# Side-chain replacements in a nanobody directed at an actinomycete acetyltransferase

Target, an acetyltransferase from Actinomycetes: MTQDDTTWRLMREDVLLGTITVEDTDFPWMYGRFTAEPAFAEVKPWFDAVRETMAAEVYDQRFDAAYAPIARTLTLVSPSGPVADFLLHIDGTTAWFR

Starting binder, a 118-residue nanobody (VHH): QVQLVETGGGLVQAGGSLRLSCATSGFTEDILKAGWYRQAPGKERELVASIVSPTDMWYADSVKGRFTISRDNAKNTISLEMNSLKPDDTAVYYCNIKVRYRKGRDNWGQGTQVTVSS

The predicted pose of the binder on its target:
Amino acid sequence: MTQDDTTWRLMREDVLLGTITVEDTDFPWMYGRFTAEPAFAEVKPWFDAVRETMAAEVYDQRFDAAYAPIARTLTLVSPSGPVADFLLHIDGTTAWFR
Amino acid sequence: QVQLVETGGGLVQAGGSLRLSCATSGFTEDILKAGWYRQAPGKERELVASIVSPTDMWYADSVKGRFTISRDNAKNTISLEMNSLKPDDTAVYYCNIKVRYRKGRDNWGQGTQVTVSS
């Protein structure tokens, strides 16, 4: 297993927003360290908004609304190519997704 | 070190229900994800349900619609409500958690046996 097999890329079209180095797996979950590129600043508020909805245990529709721009505009690229579906959490340098 | 104590297993007839409970302790960091796993004889341990938040829960296909995971952050407990149980659900059930900055699932509890008779 090489470092390329553990590196995932978060993209907006052709712009790299950051990388996730996967350090632990528990199918279907993956956990890693997120390294942000400068362009990530433009979308960081979307991930922050999602995290804020997670503290509101009774507001399911707020999560969907907060996650929508991530799902619609961003791409998660595995070592073997883009994934069709993902649910990605980023908090600082921590990423976990399925 | 994360400590996990599972309770609530037992012998039940097919079609019955059980509620499992998991007490967690031994950490101060945030929990990123909590899960229930099971291991049947001769099989590998598998995740059957996980929860990140009330709006982010995942279930294995074999248990969807029958099992419900929940989490009480105030008491550091994780529950699994199991309905419409089948003989194939027979296994030892374990809980575990992913805690920020730690390599996951370094320690396991004893688990709780669930046996579903036909």

Numbering is sequential along each chain and follows no antibody scheme. The target site combines strand residues (E23, D24, D26, W29, Y31, G32, R33, L87, H89, D91, T94, W96, R98), helical residues (R51, M54, F63, D64) and loop residues (A55, A56, E57, Y59, T93), giving a surface rich in aromatic and acidic side chains.

All structures and binding outcomes are computational predictions, and none has been tested experimentally. Each round modifies the baseline, the best design so far. Initially this is the starting nanobody, which cannot be placed on the target with confidence.

## Round 1: R to L at position 100

R to L at position 100 in CDR3 produces looser predicted binding than the baseline. A long cation gives way to a hydrophobic side chain, but neither design docks reliably, so contacts cannot explain the difference.

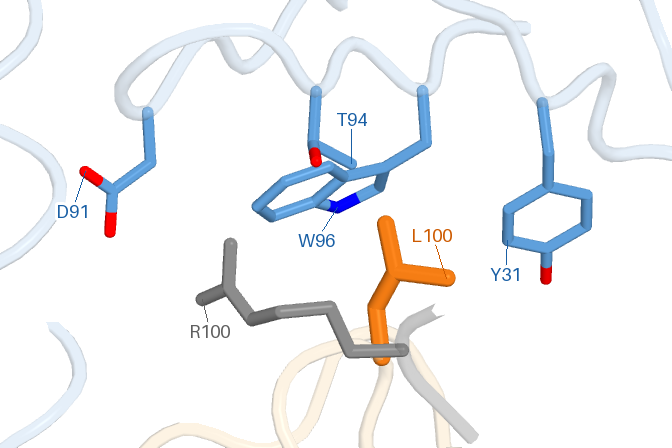
R to L at binder position 100 near target Y31, D91, T94 and W96, with the old side chain gray, the new one orange and target residues blue. Only one of the repeated predictions is pictured each time, with dashes for its possible hydrogen bonds; some don't hold up in repeat predictions, and the text doesn't count them.

## Round 2: K to P at position 33 and R to L at position 100

K to P at position 33 in CDR1, together with R to L at position 100, weakens predicted binding. Both remove positive charge, and proline also restricts the backbone. The placement remains uncertain, and their contributions cannot be separated.

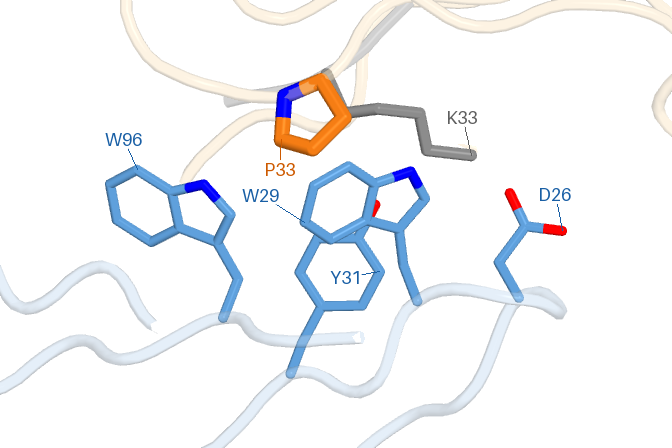
K to P at binder position 33, with target D26, W29, Y31 and W96.

## Round 3: S to W at position 50

The variant with S to W at position 50 is predicted to associate less readily than the baseline. The large ring in CDR2 yields no dependable binding mode, leaving the cause unresolved.

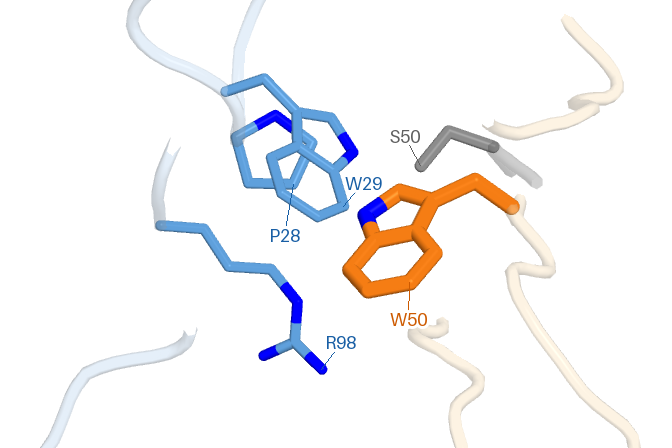
S to W at binder position 50, with target P28, W29 and R98.

## Round 4: L to I at position 32

With L to I at position 32 in CDR1, predicted recognition is poorer than in the baseline. The isomers differ only in branching, and there are no reliable contacts to interpret. The starting sequence stays the baseline.

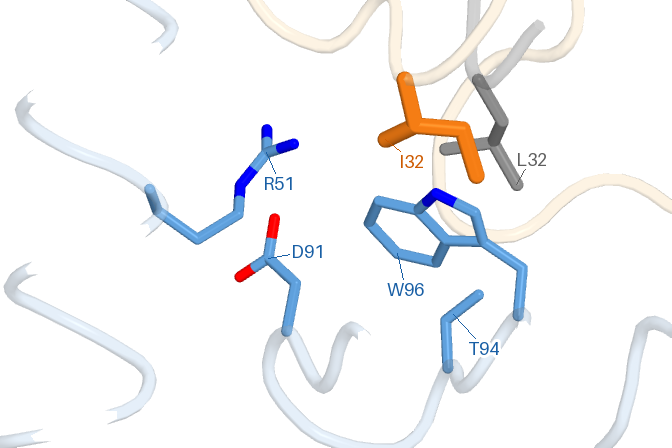
L to I at binder position 32, with target R51, D91, T94 and W96.

## Round 5: T to R at position 55

T to R at position 55 in CDR2 produces tighter predicted binding, and a defined complex emerges. R55 lies against target D60 and F63 and forms a salt bridge with target D64. Arginine probably supplies the reach and charge that threonine lacks at this acidic patch. This variant becomes the baseline.

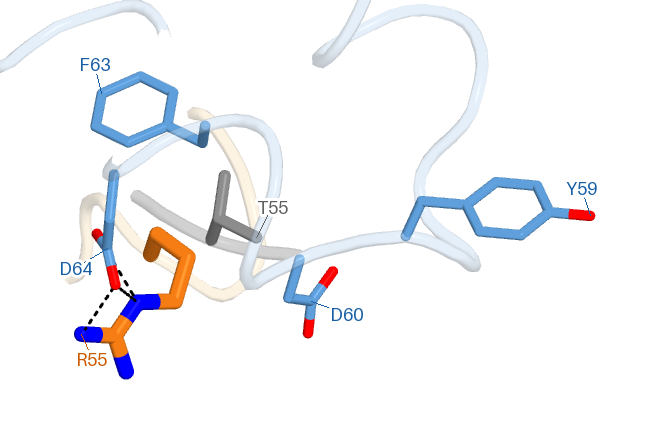
T to R at binder position 55, with target Y59, D60, F63 and D64.

## Round 6: L to I at position 32

L to I at position 32, now alongside binder R55, greatly weakens predicted binding. L32 rests on target W96 and joins it through a backbone hydrogen bond, whereas the isoleucine variant has no reliable placement. Branching next to the main chain may disturb this close fit.

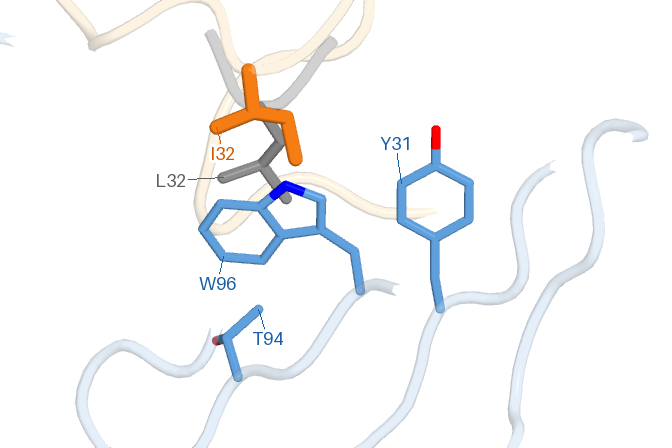
L to I at binder position 32, with target Y31, T94 and W96.

## Round 7: W to G at position 58

The variant with W to G at position 58 in CDR2 is predicted to associate far less readily than the baseline. W58 contacts target P28 and R98, and with glycine the complex becomes uncertain. Lost packing or added backbone flexibility could be responsible.

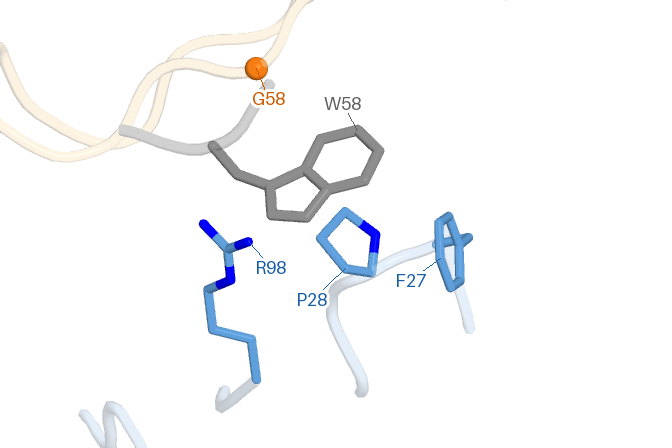
W to G at binder position 58, with target F27, P28 and R98.

## Round 8: R to Y at position 100

With R to Y at position 100, predicted recognition is much poorer than in the baseline. R100 engages target D91 through packing, a salt bridge and a hydrogen bond to its backbone. The tyrosine variant does not dock convincingly, perhaps because tyrosine, like leucine, offers no positive charge.

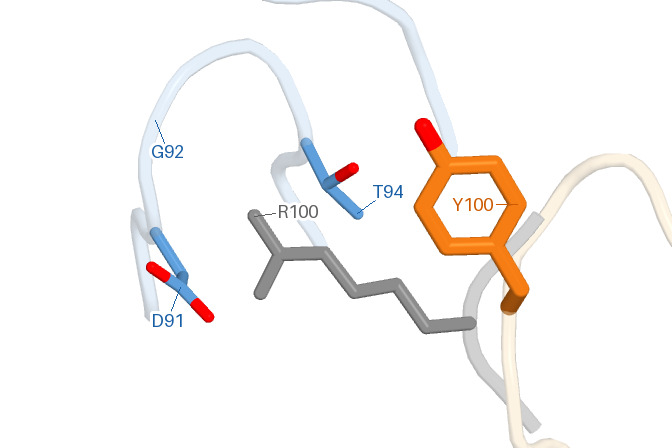
R to Y at binder position 100, with target D91, G92 and T94.

## Round 9: S to N at position 53

S to N at position 53 in CDR2 produces tighter predicted binding. S53 only grazes target M54 and F63, whereas N53 sits against F63. The longer side chain plausibly fills a gap while remaining polar. The baseline now carries R55 and N53.

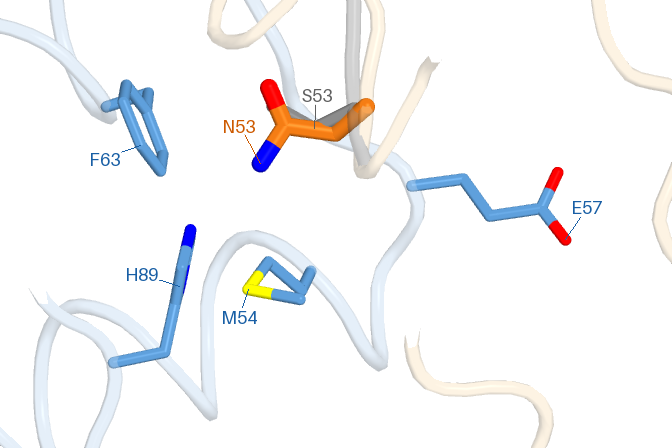
S to N at binder position 53, with target M54, E57, F63 and H89.

## Round 10: L to I at position 32 and K to R at position 33

L to I at position 32 with K to R at position 33 sharply weakens predicted binding. In the baseline, L32 contacts target T94 and W96 and hydrogen-bonds to W96 through the backbone. K33 forms a salt bridge with target D26 and leans on target W29. The variant has no settled orientation, and this round cannot apportion the loss.

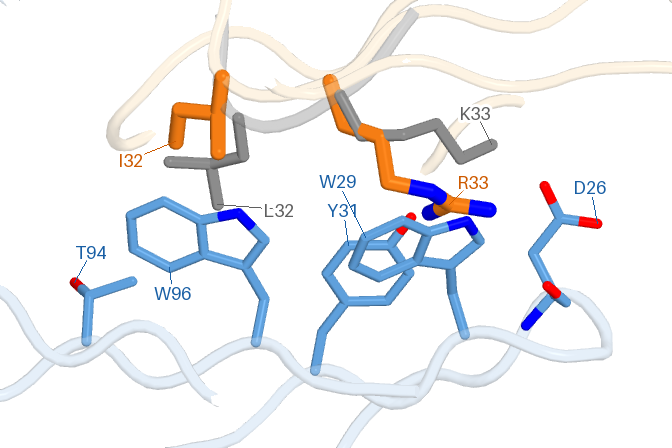
L to I at binder position 32 and K to R at position 33, laid onto the earlier design's pose, with target D26, W29, Y31, T94 and W96.

## Round 11: K to R at position 33

The variant with only K to R at position 33 is predicted to associate far less readily than the baseline. The charge is preserved, yet the complex is no longer well defined. Lysine's slim shape may suit the space by target D26 and W29 better than a broad guanidinium group.

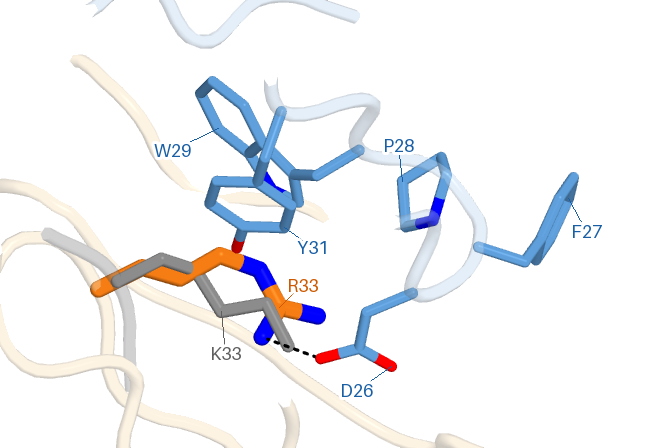
K to R at binder position 33, with target D26, F27, P28, W29 and Y31.

## Round 12: K to R at position 98

With K to R at position 98 in CDR3, predicted recognition is poorer than in the baseline. Arginine keeps lysine's salt bridge with target D24 and its packing on target Y31, and also presses against D24. However, binder G104 loses its backbone hydrogen bond to D24, suggesting that the bulkier group unsettles the loop.

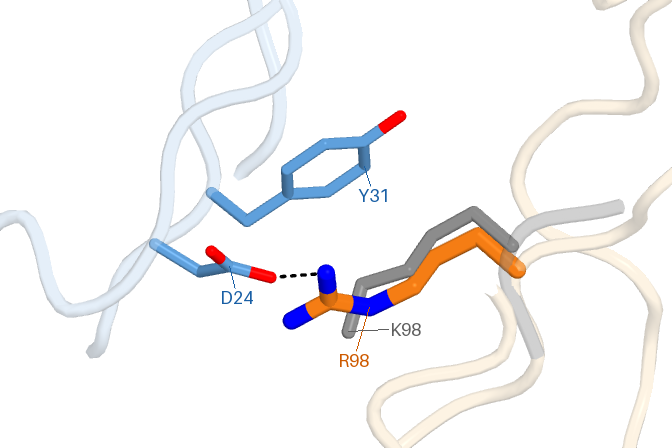
K to R at binder position 98, with target D24 and Y31.

## Round 13: G to V at position 104

G to V at position 104 in CDR3 produces looser predicted binding. The residue trades its backbone hydrogen bond to target D24 for packing on target Y31, and binder W58 gains contact with target F27. Binder R100 stops packing on target D91, binder R105 loses its contacts with target T25 and D26, and binder D106 approaches the like-charged target D24. These costs apparently outweigh the gains, and the round 9 design remains the baseline.

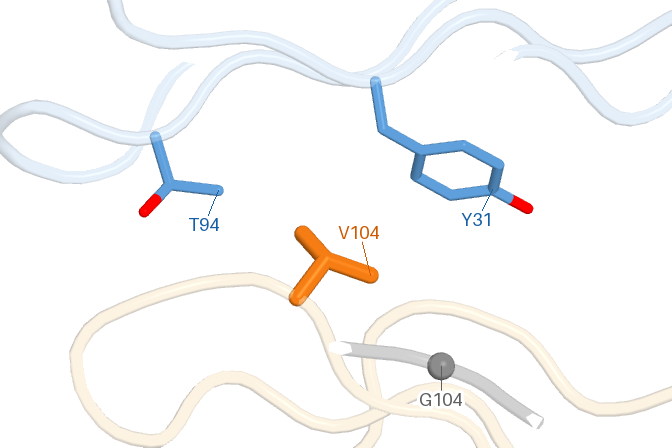
G to V at binder position 104, with the old binder laid onto the new pose, near target Y31 and T94.

## Round 14: V to M at position 52

V to M at position 52 in CDR2 greatly weakens predicted binding. V52 nestles against target W29 and H89, while the methionine variant cannot be positioned reliably. The longer side chain may overfill this space.

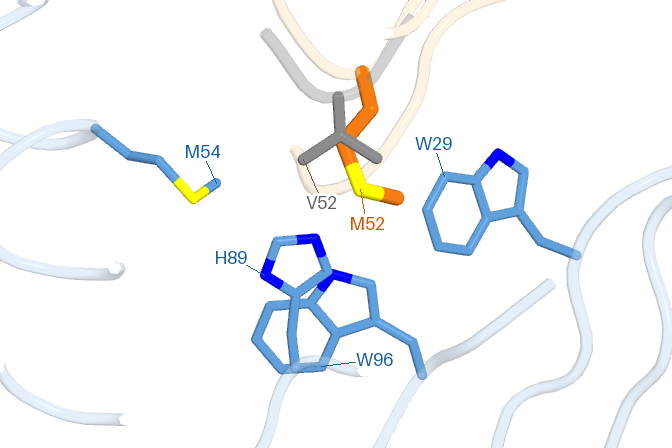
V to M at binder position 52, with target W29, M54, H89 and W96.

## Round 15: L to I at position 32 and R to L at position 100

The variant combining L to I at position 32 with R to L at position 100 is predicted to associate far less readily than the baseline. No dependable complex remains. Both original residues contact target T94, with L32 also holding target W96 and R100 pairing with target D91, so either replacement could contribute.

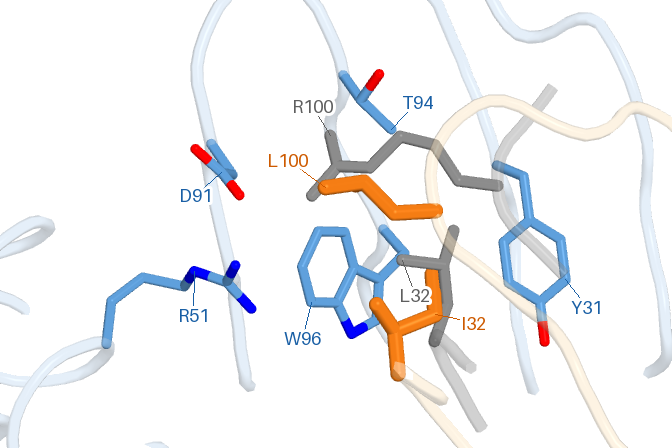
L to I at binder position 32 and R to L at position 100, with target Y31, R51, D91, T94 and W96.

## Round 16: K to R at position 98 and R to L at position 100

With K to R at position 98 and R to L at position 100, predicted recognition is poorer than in the baseline. Binder R98 retains the contacts with target D24 and Y31. L100 merely brushes target R51 and D91, giving up arginine's salt bridge to D91 and hydrogen bonds to D91 and T94.

Binder W58 gains target F27, but binder L32 loses its hydrogen bond to target W96, and binder N53 and R55 leave target F63. The disturbance thus appears to spread beyond CDR3.

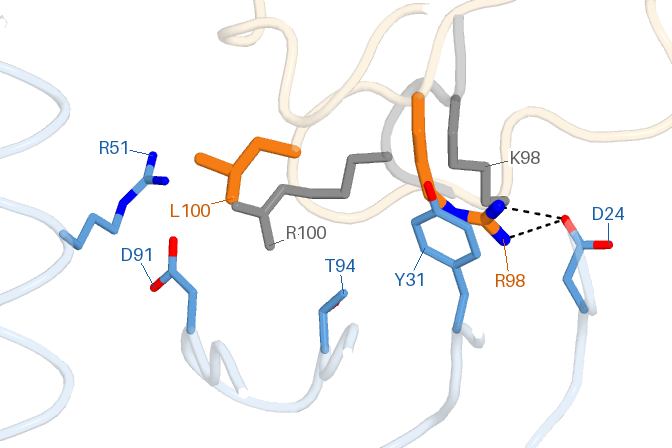
K to R at binder position 98 and R to L at position 100, with target D24, Y31, R51, D91 and T94.

## Round 17: W to D at position 58 and G to V at position 104

W to D at position 58 with G to V at position 104 produces much tighter predicted binding, and the nanobody shifts on the target. D58 gives up tryptophan's packing on target P28 and R98 and makes no persistent contact. V104 again exchanges the hydrogen bond to target D24 for packing on target Y31.

Binder D30 gains contact with target D91 and W96, and binder L32 with target Y31. Binder K33 leaves target W29, and binder Y37 leaves target D26. Valine alone is unfavorable and aspartate is not tested alone, so the gain belongs to the pair, perhaps through the new orientation. Both are kept.

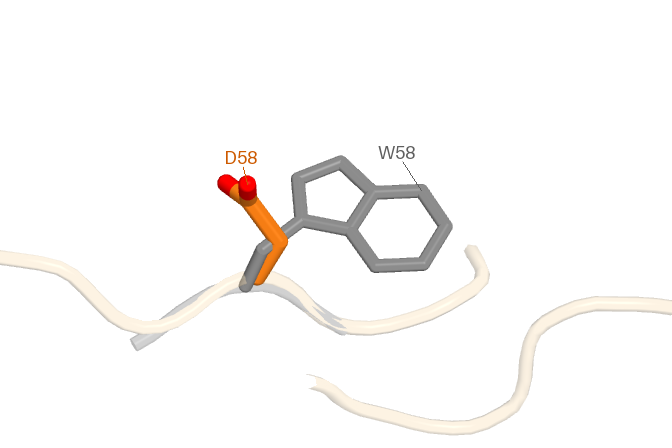
W to D at binder position 58, with the old binder laid onto the new pose and no target residue near enough to draw.

## The final design

The round 17 variant is the best overall, carrying S to N at position 53, T to R at position 55, W to D at position 58 and G to V at position 104. It is predicted to bind far better than the starting nanobody, with moderate confidence in the interface.

Final sequence: QVQLVETGGGLVQAGGSLRLSCATSGFTEDILKAGWYRQAPGKERELVASIVNPRDMDYADSVKGRFTISRDNAKNTISLEMNSLKPDDTAVYYCNIKVRYRKVRDNWGQGTQVTVSS

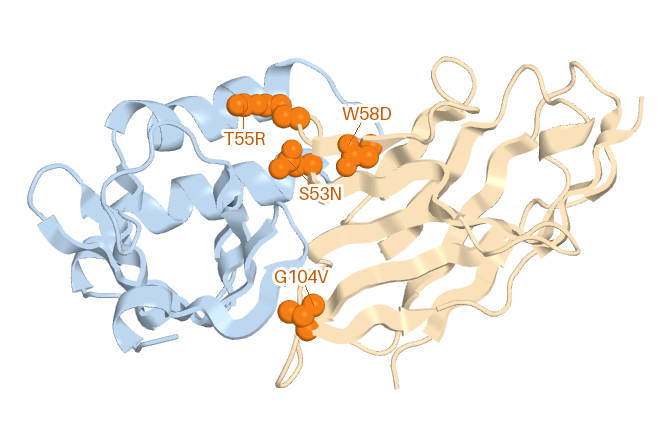
The whole final complex, with the target pale blue, the binder pale orange and side chains that differ from the start as orange spheres.

## What the predictions favor at this site

The predictions favor positive side chains facing the target's acids. In the final complex, binder R55 pairs with target D64, K33 with target D26, framework R19 with target E57, and R100 with target E23 in place of D91. Binder R100 also hydrogen-bonds to target T93 and T94, while binder D56 pairs with target R98.

Against the aromatic surface, they favor closely fitting side chains of modest size. Binder L32 covers target Y31 and W96, V52 meets target W29, and K98 and V104 rest on target Y31. Binder N53 packs on target F63 and hydrogen-bonds to target H89, and binder P54 lies against target M54, Y59 and F63.

They disfavor isoleucine at binder position 32, methionine at 52, arginine at 33 or 98, and leucine or tyrosine at 100, so even conservative replacements need caution. Glycine at 58 and valine at 104 are each disfavored alone, whereas aspartate at 58 and valine at 104 are favored together.